# Reading a minibinder interface on a diguanylate cyclase

Target, a diguanylate cyclase sequence from unclassified Gemmatimonadota: MTRSRCIYLDIDHFKQYNDKNGHAEGDAVLVKMARFLMRHVRAEEAVVRVGDDEFLVVLCNSDEDQTEHVVARLSAAAPTSAPVPFSMGWAARRNGETFENTVVRADHQLLAVRVDERRDLQKRRKKARPR

Starting design, a 94-residue minibinder: SKKKKLFLKLLDEFFEILDENEEEVEEVRKKGGSKKKLSKVIKKIKKKLKKKFKKFEKKNGLNFKKAKFYFNLENLFEAMILSNSDFSKAFFKS

In silico complex, binder last:
């Protein structure tokens, strides 16, 4: 029996972005972020916004290898295509586990994703994850 | 956030519906069920998810679409269904 997997994401420093640029620009970033995610997951997978700056990707037909491929694809695309820096982690729903707890486990594994310097001067990771 | 917790609780109730129907899907698949038979089971499950969704929003006084928790409800239901491998194997022959 295969377990449902999700990717949990949040936008790095989103409150600071809104404070500097205003809520209208923040809302535009959220739309651009959703579009970025939707372009890099399968059409059968859902991008869900679960908070002001938090996203969830519900993965389709995913084992661990396929999940890692989606994560790697997002990481590889982010430097040139993501509107802002973000962090992501993933987890598989366990039998008898609430989905809230599944998301908590994904949140505990958040790793920052590098974007182009023109989009985030506070992020300086040069090395993309090989996969 | 309280809306986040409620939305995640709703998704958990969707998983409960999927778990309750998992055996029926597997039995249709094992008997060599056609895509037509599987489609009927999936349509039944989508109806249950939609009913749960509407009830949950009404009970809590919420509008998740206006709050931008999802972009397309049919896509959300399909993603939830296909996130379970038994359903995905039946649908995609994987």
């Amino acid at each position: 029996m295969t377990r449902s997997r999700c990717i949990y994401l949040d936008i790095d420093h989103f409150k600071q972005y809104n404070d500097k640029n205003g809520h209208a620009e923040g809302d535009a970033v959220l739309v651009k972020m959703a579009r970025f995610l939707m372009r890099h997951v399968r059409a059968e997978e859902a991008v869900v916004r679960v908070g002001d700056d938090e996203f969830l990707v519900v993965l389709c037909n995913s084992d661990e290898d396929q999940t890692e491929h989606v994560v790697a694809r997002l990481s590889a695309a982010a430097p040139t295509s993501a509107p802002v820096p973000f962090s992501m982690g993933w987890a598989a729903r366990r039998n008898g586990e609430t989905f809230e707890n599944t998301v908590v486990r994904a949140d505990h594994q958040l790793l920052a994703v590098r974007v182009d310097e023109r989009r985030d001067l506070q992020k300086r990771r040069k090395k993309a994850r090989p996969r | 956030s309280k809306k986040k917790k409620l939305f995640l609780k709703l998704l958990d109730e969707f998983f409960e519906i999927l778990d309750e129907n998992e055996e029926e899907v597997e039995e249709v698949r094992k008997k060599g069920g056609s895509k037509k038979k599987l489609s009927k089971v999936i349509k039944k499950i989508k109806k249950k998810l939609k009913k749960k969704f509407k009830k949950f929003e009404k009970k809590n006084g919420l509008n998740f679409k206006k709050a931008k928790f999802y972009f397309n409800l049919e896509n959300l239901f399909e993603a939830m269904i296909l996130s379970n491998s038994d359903f995905s194997k039946a649908f995609f022959k994987s």

The site includes target Phe99, Glu100 and Val103 in a helical region, a strand running from Ala46 to Val50, and loops bearing Ser4, Glu44, Asp52 and Asn61. The binder meets it mainly through helix 1, helix 3 and the loop preceding helix 3.

All structures and outcomes here come from computational predictions assessed at the interface, and none is measured. Each mutant is made from the incumbent, the best design so far, and compared with it. Residues belong to the binder unless assigned to the target.

## Mutant 1

Problem: What does p.Phe7Asp do in helix 1?

Solution: Predicted affinity falls. Phe7 rests on target Val48 and Val50, whereas the mutant cannot be placed confidently. A carboxylate is probably a poor partner for these nonpolar side chains.

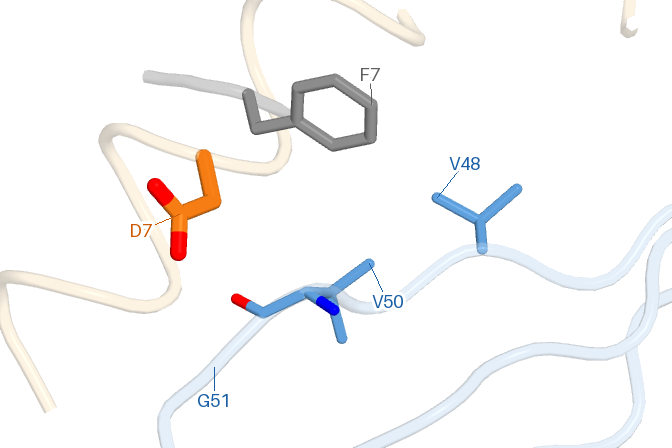
The p.Phe7Asp site with target Val48, Val50 and Gly51, showing the old side chain in gray, the new in orange and target residues in blue. Dashes in these pictures mark polar contacts in a single prediction; only those that persist from model to model count as bonds in the text.

## Mutant 2

Problem: How does p.Asp12Phe, in helix 1, compare?

Solution: Predicted binding is essentially unchanged, so the incumbent stays. Asp12 lies against target Thr98 and Phe99 and hydrogen-bonds to the latter's backbone. Phe12 instead covers target Phe99, Glu100 and Val103, while the pose shifts and Leu8 loses contacts. New packing may offset these losses.

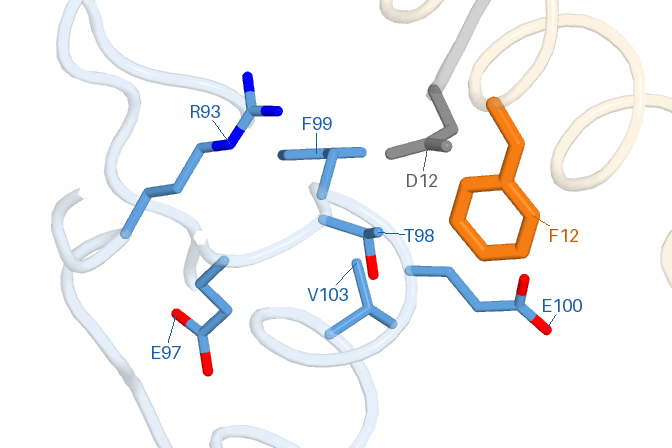
The p.Asp12Phe site with target Thr98, Phe99, Glu100 and Val103.

## Mutant 3

Problem: What follows from p.Glu22Trp in helix 1?

Solution: Predicted affinity holds level, and the replacement is dropped. Glu22 touches target Met1; tryptophan also reaches target Thr2. However, the pose moves and the binder's loop loses its backbone hydrogen bonds to target Arg49, perhaps cancelling any gain.

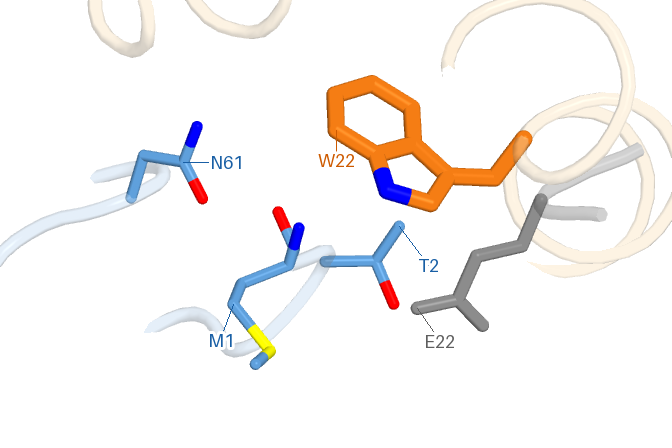
The p.Glu22Trp site with target Met1, Thr2 and Asn61.

## Mutant 4

Problem: How do p.Leu11Tyr, p.Lys68Gln, p.Leu82Lys and p.Ser83Asn fare together?

Solution: Predicted binding is weaker. In the incumbent, Leu11 meets target Phe99, Lys68 grazes target Arg49, Leu82 lies against target Glu44 and Cys60, and Ser83 hydrogen-bonds to target Ser4. The mutant has no reliable pose, and no single replacement can be blamed.

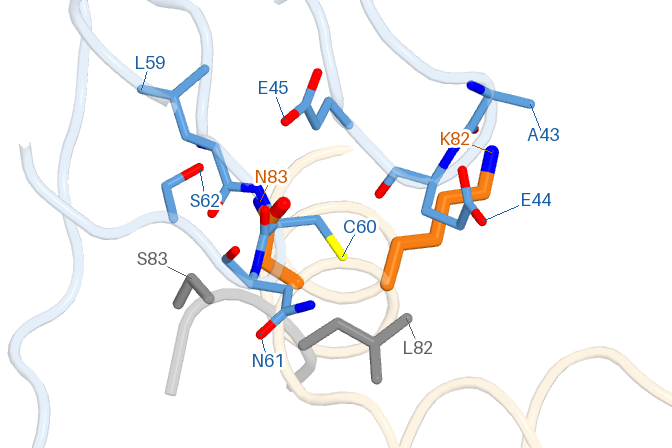
The p.Ser83Asn and p.Leu82Lys sites with target Glu44, Cys60 and Asn61, with the mutant laid onto the earlier design's pose.

## Mutant 5

Problem: What is the effect of p.Leu11Lys in helix 1?

Solution: The modelled interface deteriorates. Leucine offers a hydrocarbon surface to target Phe99, and with lysine the docking becomes uncertain. This spot likely favors nonpolar packing over a charged group.

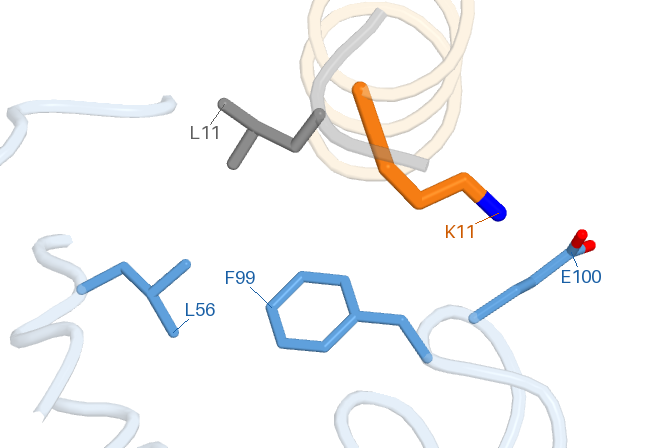
The p.Leu11Lys site with target Leu56, Phe99 and Glu100.

## Mutant 6

Problem: What happens with p.Asp12Val?

Solution: Predicted affinity falls, and no dependable pose emerges. Valine cannot make aspartate's hydrogen bond to the backbone of target Phe99. Phenylalanine cannot either, but valine may be too small to compensate through packing.

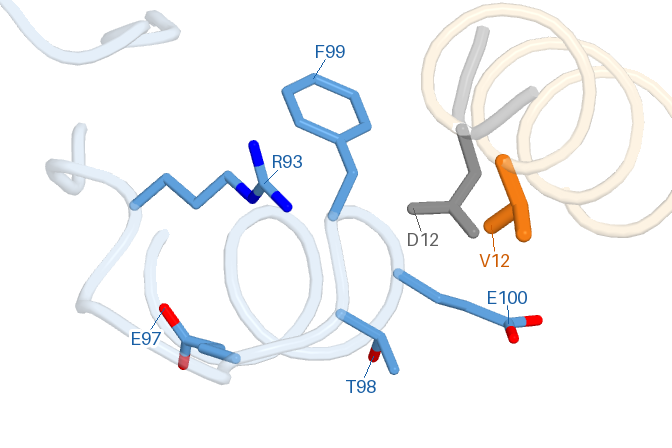
The p.Asp12Val site with target Thr98, Phe99 and Glu100.

## Mutant 7

Problem: How does p.Glu78Lys, in helix 3, affect the design?

Solution: Predicted affinity rises, making this mutant the incumbent. Glu78 has no lasting target contact, whereas Lys78 lies against target Glu44. A positive charge plausibly suits that acidic neighbor, although no salt bridge is seen. The binder's loop also rearranges: Tyr70 takes over backbone pairing with target Arg49 from Phe69, and Phe71 moves from target Ala34 to Val48.

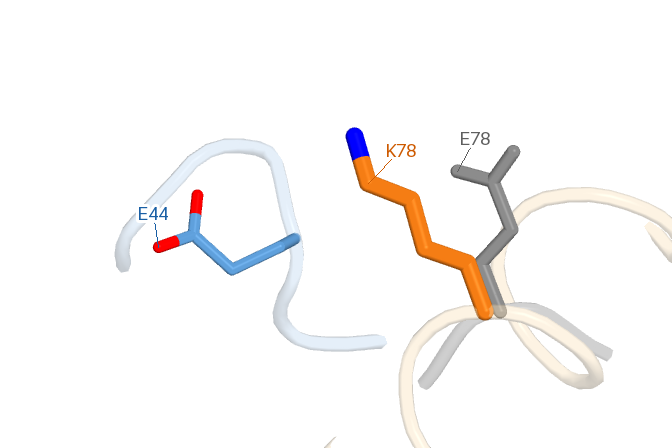
The p.Glu78Lys site with target Glu44.

## Mutant 8

Problem: What comes of combining p.Lys5Arg, p.Asp19Glu, p.Phe71Tyr and p.Ala79Gln?

Solution: Predicted binding is weaker. Gln79 hydrogen-bonds to the backbone of target Glu44 but gives up alanine's fit against target Glu45, Ala46 and Val58. Position 71 loosens from target Val48, position 5 loosens from target Glu100, and position 19 loses its faint touch on target Arg3. Lost packing may be responsible, but the replacements' effects cannot be separated.

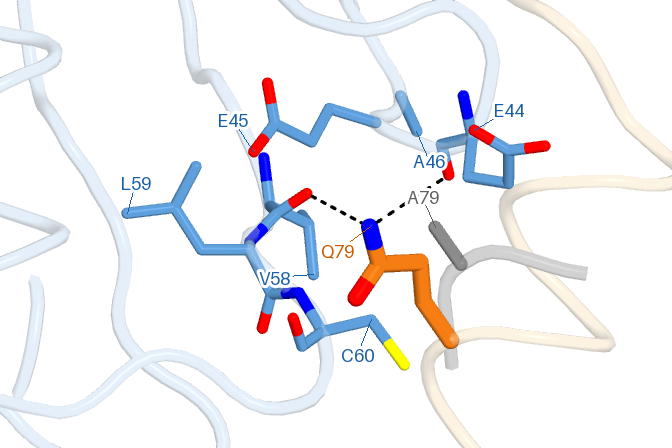
The p.Ala79Gln site with target Glu44, Glu45, Ala46 and Val58.

## Mutant 9

Problem: What does p.Ser83Asn do alone in helix 3?

Solution: The modelled interface deteriorates. Ser83 hydrogen-bonds to target Ser4. In a shifted pose, asparagine instead bonds to the backbone of target Leu59 and Asn61 and touches target Cys60. The new bonds apparently do not repay the lost arrangement.

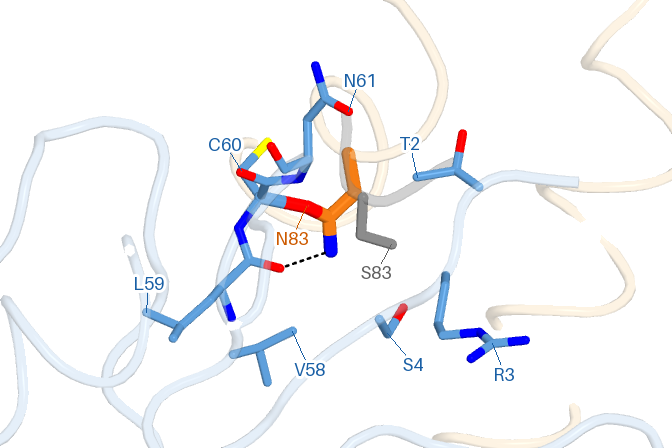
The p.Ser83Asn site with target Ser4, Leu59, Cys60 and Asn61.

## Mutant 10

Problem: How does p.Ser83Val compare with the incumbent?

Solution: Predicted affinity falls. Valine touches target Thr2 and has no hydroxyl to bond with target Ser4, which may explain part of the decline. Lys4 also loses its hydrogen bond to target Tyr8, and Ala79 its contact with target Glu45.

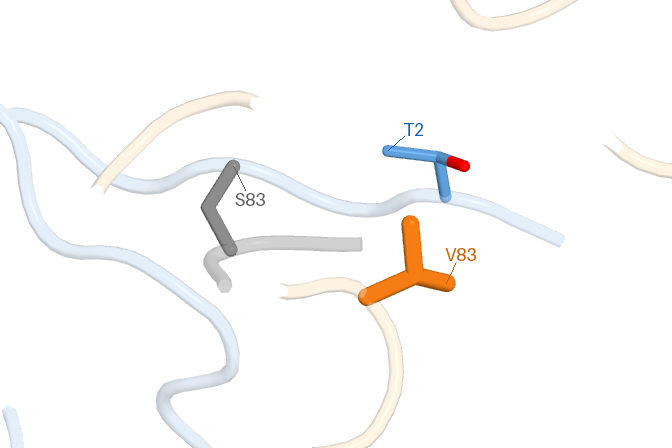
The p.Ser83Val site with target Thr2, with the old binder laid onto the new pose.

## Mutant 11

Problem: What is the joint effect of p.Lys5His, p.Glu22Ala, p.Leu82Lys and p.Asn84Ser?

Solution: Predicted binding is weaker. His5 gains a hydrogen bond to target Glu100, but Ala22 forfeits a salt bridge with target Arg3, and Ser84 no longer brushes that residue. Lys82 touches target Glu44 and Cys60 without leucine's backbone bond to target Asn61. The binder's loop also returns to its earlier pairing, so the cause remains unresolved.

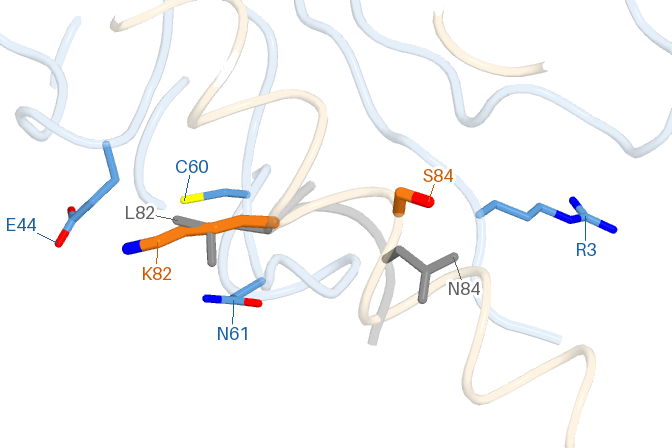
The p.Leu82Lys and p.Asn84Ser sites with target Arg3, Glu44, Cys60 and Asn61.

## Mutant 12

Problem: What does p.Tyr70Asp do in the binder's loop?

Solution: Predicted affinity rises sharply, and this mutant becomes the incumbent. Aspartate gives up tyrosine's contacts with target Ala34 and Met38 but keeps the backbone pairing with target Arg49. Meanwhile, Lys68 gains a salt bridge to target Asp52. Removing the ring may let the loop settle better, and a negative charge may suit the nearby target arginine.

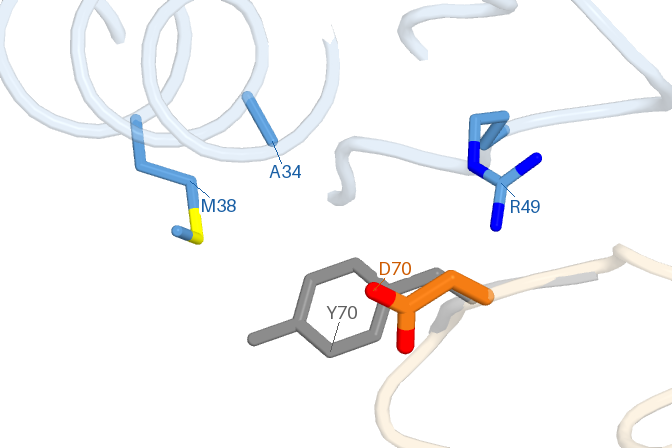
The p.Tyr70Asp site with target Ala34, Met38 and Arg49.

## Mutant 13

Problem: What results from p.Leu82Phe in helix 3?

Solution: Predicted binding stays about the same, and leucine is retained. Both residues rest on target Glu44 and pair backbones with target Asn61. Ser88 adds a bond to the backbone of that asparagine, without evident benefit. The position seems to accept either large nonpolar side chain.

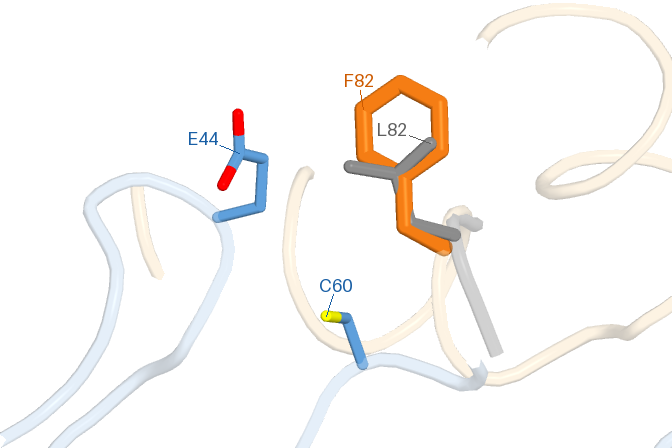
The p.Leu82Phe site with target Glu44 and Cys60.

## Mutant 14

Problem: How does p.Lys68Glu, in the loop, change the prediction?

Solution: The modelled interface deteriorates severely. The backbone hydrogen bond to target Arg49 survives, and glutamate touches target Gly51. However, the salt bridge with target Asp52 gives way to neighboring negative charges. Turning attraction into repulsion is the likely cause.

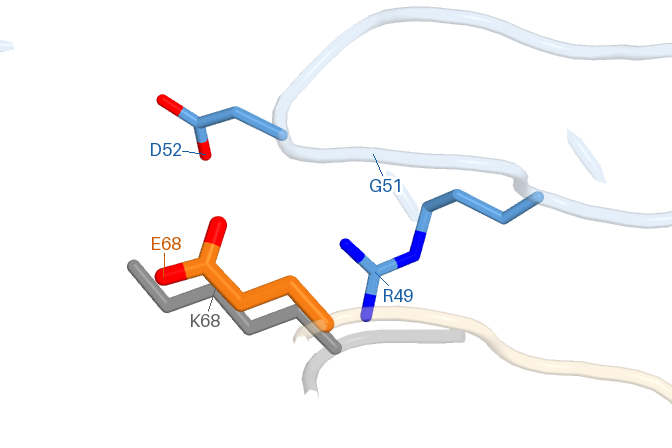
The p.Lys68Glu site with target Arg49, Gly51 and Asp52.

## Mutant 15

Problem: How do p.Phe15Tyr, p.Glu23Ser, p.Arg29Leu and p.Asn75Thr perform together?

Solution: Predicted binding is stronger, and all four pass into the new incumbent. Tyr15 keeps phenylalanine's packing with target Ser4, Arg93 and Phe99, loses target Thr2, and adds a hydrogen bond to target Ser4. Thr75 settles against target Ala46, which asparagine only skims. Positions 23 and 29 make no persistent target contact before or after. Tyr15 and Thr75 are plausible contributors, but neither is tested alone.

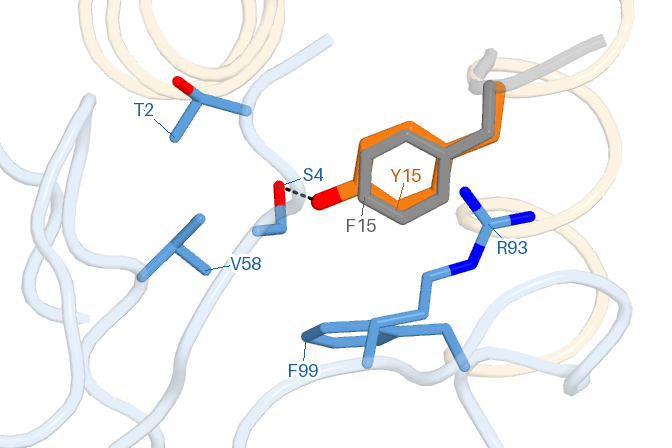
The p.Phe15Tyr site with target Thr2, Ser4, Arg93 and Phe99.

## Mutant 16

Problem: What follows from p.Phe69Ser in the loop?

Solution: Predicted affinity falls steeply. Phe69 rests on target Val50, whereas serine touches target Arg49. Neighboring Lys68 loses its hold on target Arg49, Gly51 and Asp52, suggesting that the ring positions the loop as well as covering the valine.

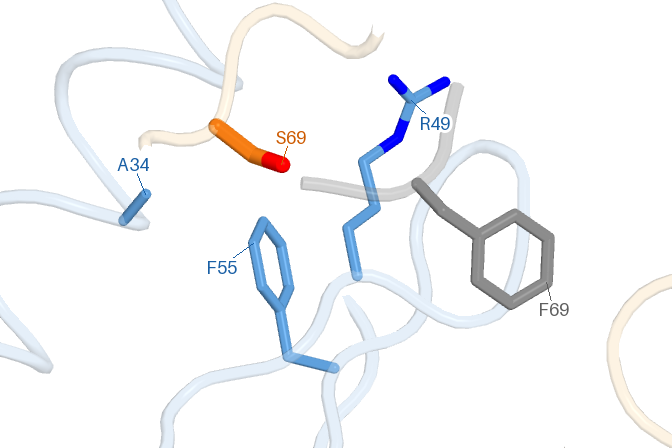
The p.Phe69Ser site with target Ala34, Arg49 and Phe55, with the old binder laid onto the new pose.

## Mutant 17

Problem: What is the outcome of p.Ser83Gln?

Solution: Predicted affinity is much the same, so serine stays. In this incumbent, Ser83 only skims target Thr2, Arg3, Ser4 and Asn61. Glutamine hydrogen-bonds to target Ser4 and the backbone of target Leu59. Reaching that serine may be why it is tolerated where asparagine is not.

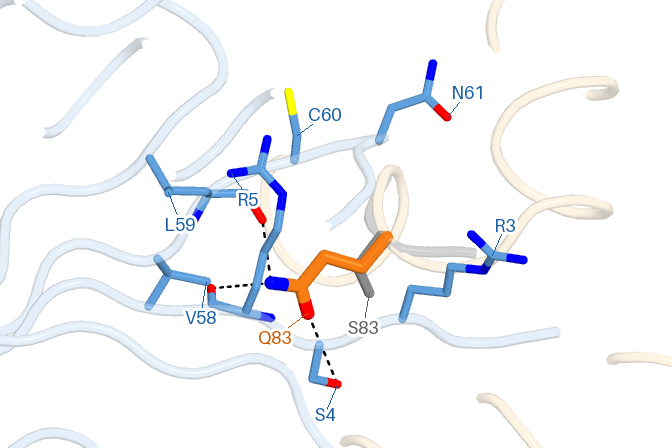
The p.Ser83Gln site with target Ser4 and Leu59.

## Mutant 18

Problem: How does the design respond to p.Ser83Leu?

Solution: Predicted binding is much weaker. Leucine replaces serine's light contacts with packing against target Ser4, but its side chain cannot hydrogen-bond. Elsewhere, Lys68 leaves target Gly51, while Lys5 gains a salt bridge to target Glu100. As with valine, a nonpolar group seems ill suited to these polar surroundings, though the contacts do not explain so large a decline.

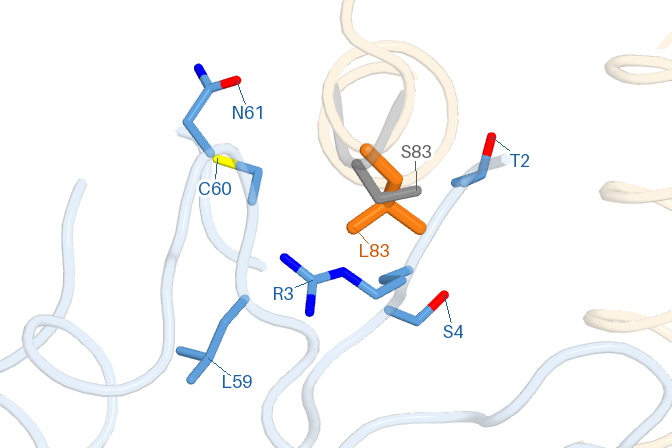
The p.Ser83Leu site with target Thr2, Arg3, Ser4 and Asn61.

## Mutant 19

Problem: What does p.Ala79Leu do in helix 3?

Solution: The modelled interface deteriorates greatly. Ala79 fits against target Glu45 and Val58, while the leucine mutant has no trustworthy pose. There is probably little room beyond a methyl group, which also fits the lost packing with Gln79.

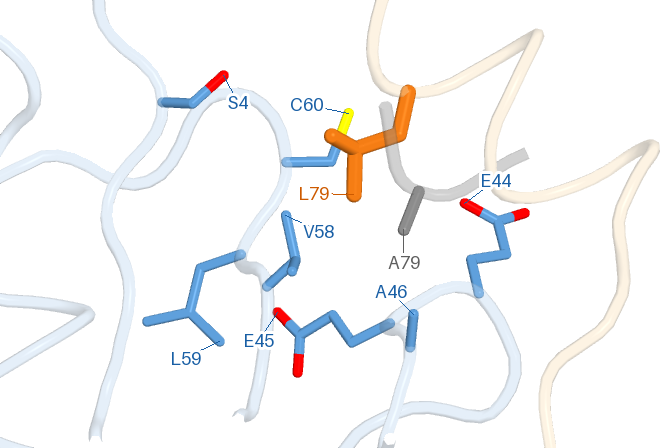
The p.Ala79Leu site with target Glu45, Ala46 and Val58.

## What this target wants from a binder

The best design is mutant 15, carrying p.Phe15Tyr, p.Glu23Ser, p.Arg29Leu, p.Tyr70Asp, p.Asn75Thr and p.Glu78Lys. Its interface is modelled with confidence, and its predicted binding is far stronger than the starting design's.

Final sequence: SKKKKLFLKLLDEFYEILDENESEVEEVLKKGGSKKKLSKVIKKIKKKLKKKFKKFEKKNGLNFKKAKFDFNLETLFKAMILSNSDFSKAFFKS

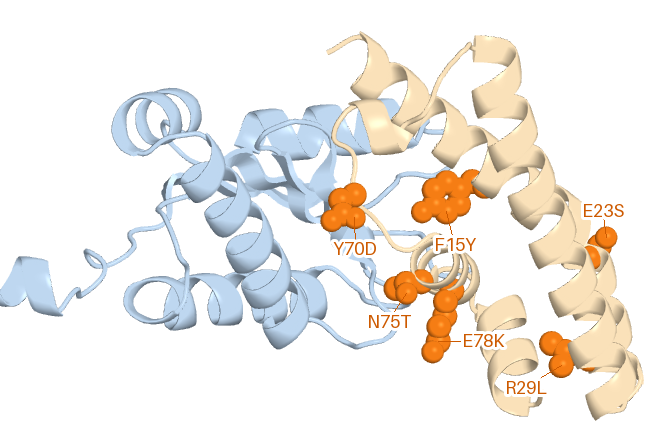
The whole final complex, with the target in pale blue, the binder in pale orange and side chains that differ from the start as orange spheres.

In helix 1, the predictions favor nonpolar Phe7 against target Val48 and Val50, and Leu11 against target Phe99. Asp12 bonds to that phenylalanine's backbone, while Tyr15 combines packing with a hydrogen bond to target Ser4. Lys4, bridging to target Glu54, and Leu8, beside target Phe99 and Val103, also contribute contacts but remain untested.

In the loop, they favor positive Lys68 facing target Asp52, aromatic Phe69 on target Val50, and aspartate over tyrosine at position 70, whose backbone pairs with target Arg49. In helix 3, they favor Lys78 beside target Glu44 and small Ala79 against target Val58, with leucine or phenylalanine at 82 and serine or glutamine at 83.

The predictions argue against aspartate at 7, lysine at 11, valine at 12, negative charge at 68, loss of the ring at 69, bulk at 79, and asparagine, valine or leucine at 83.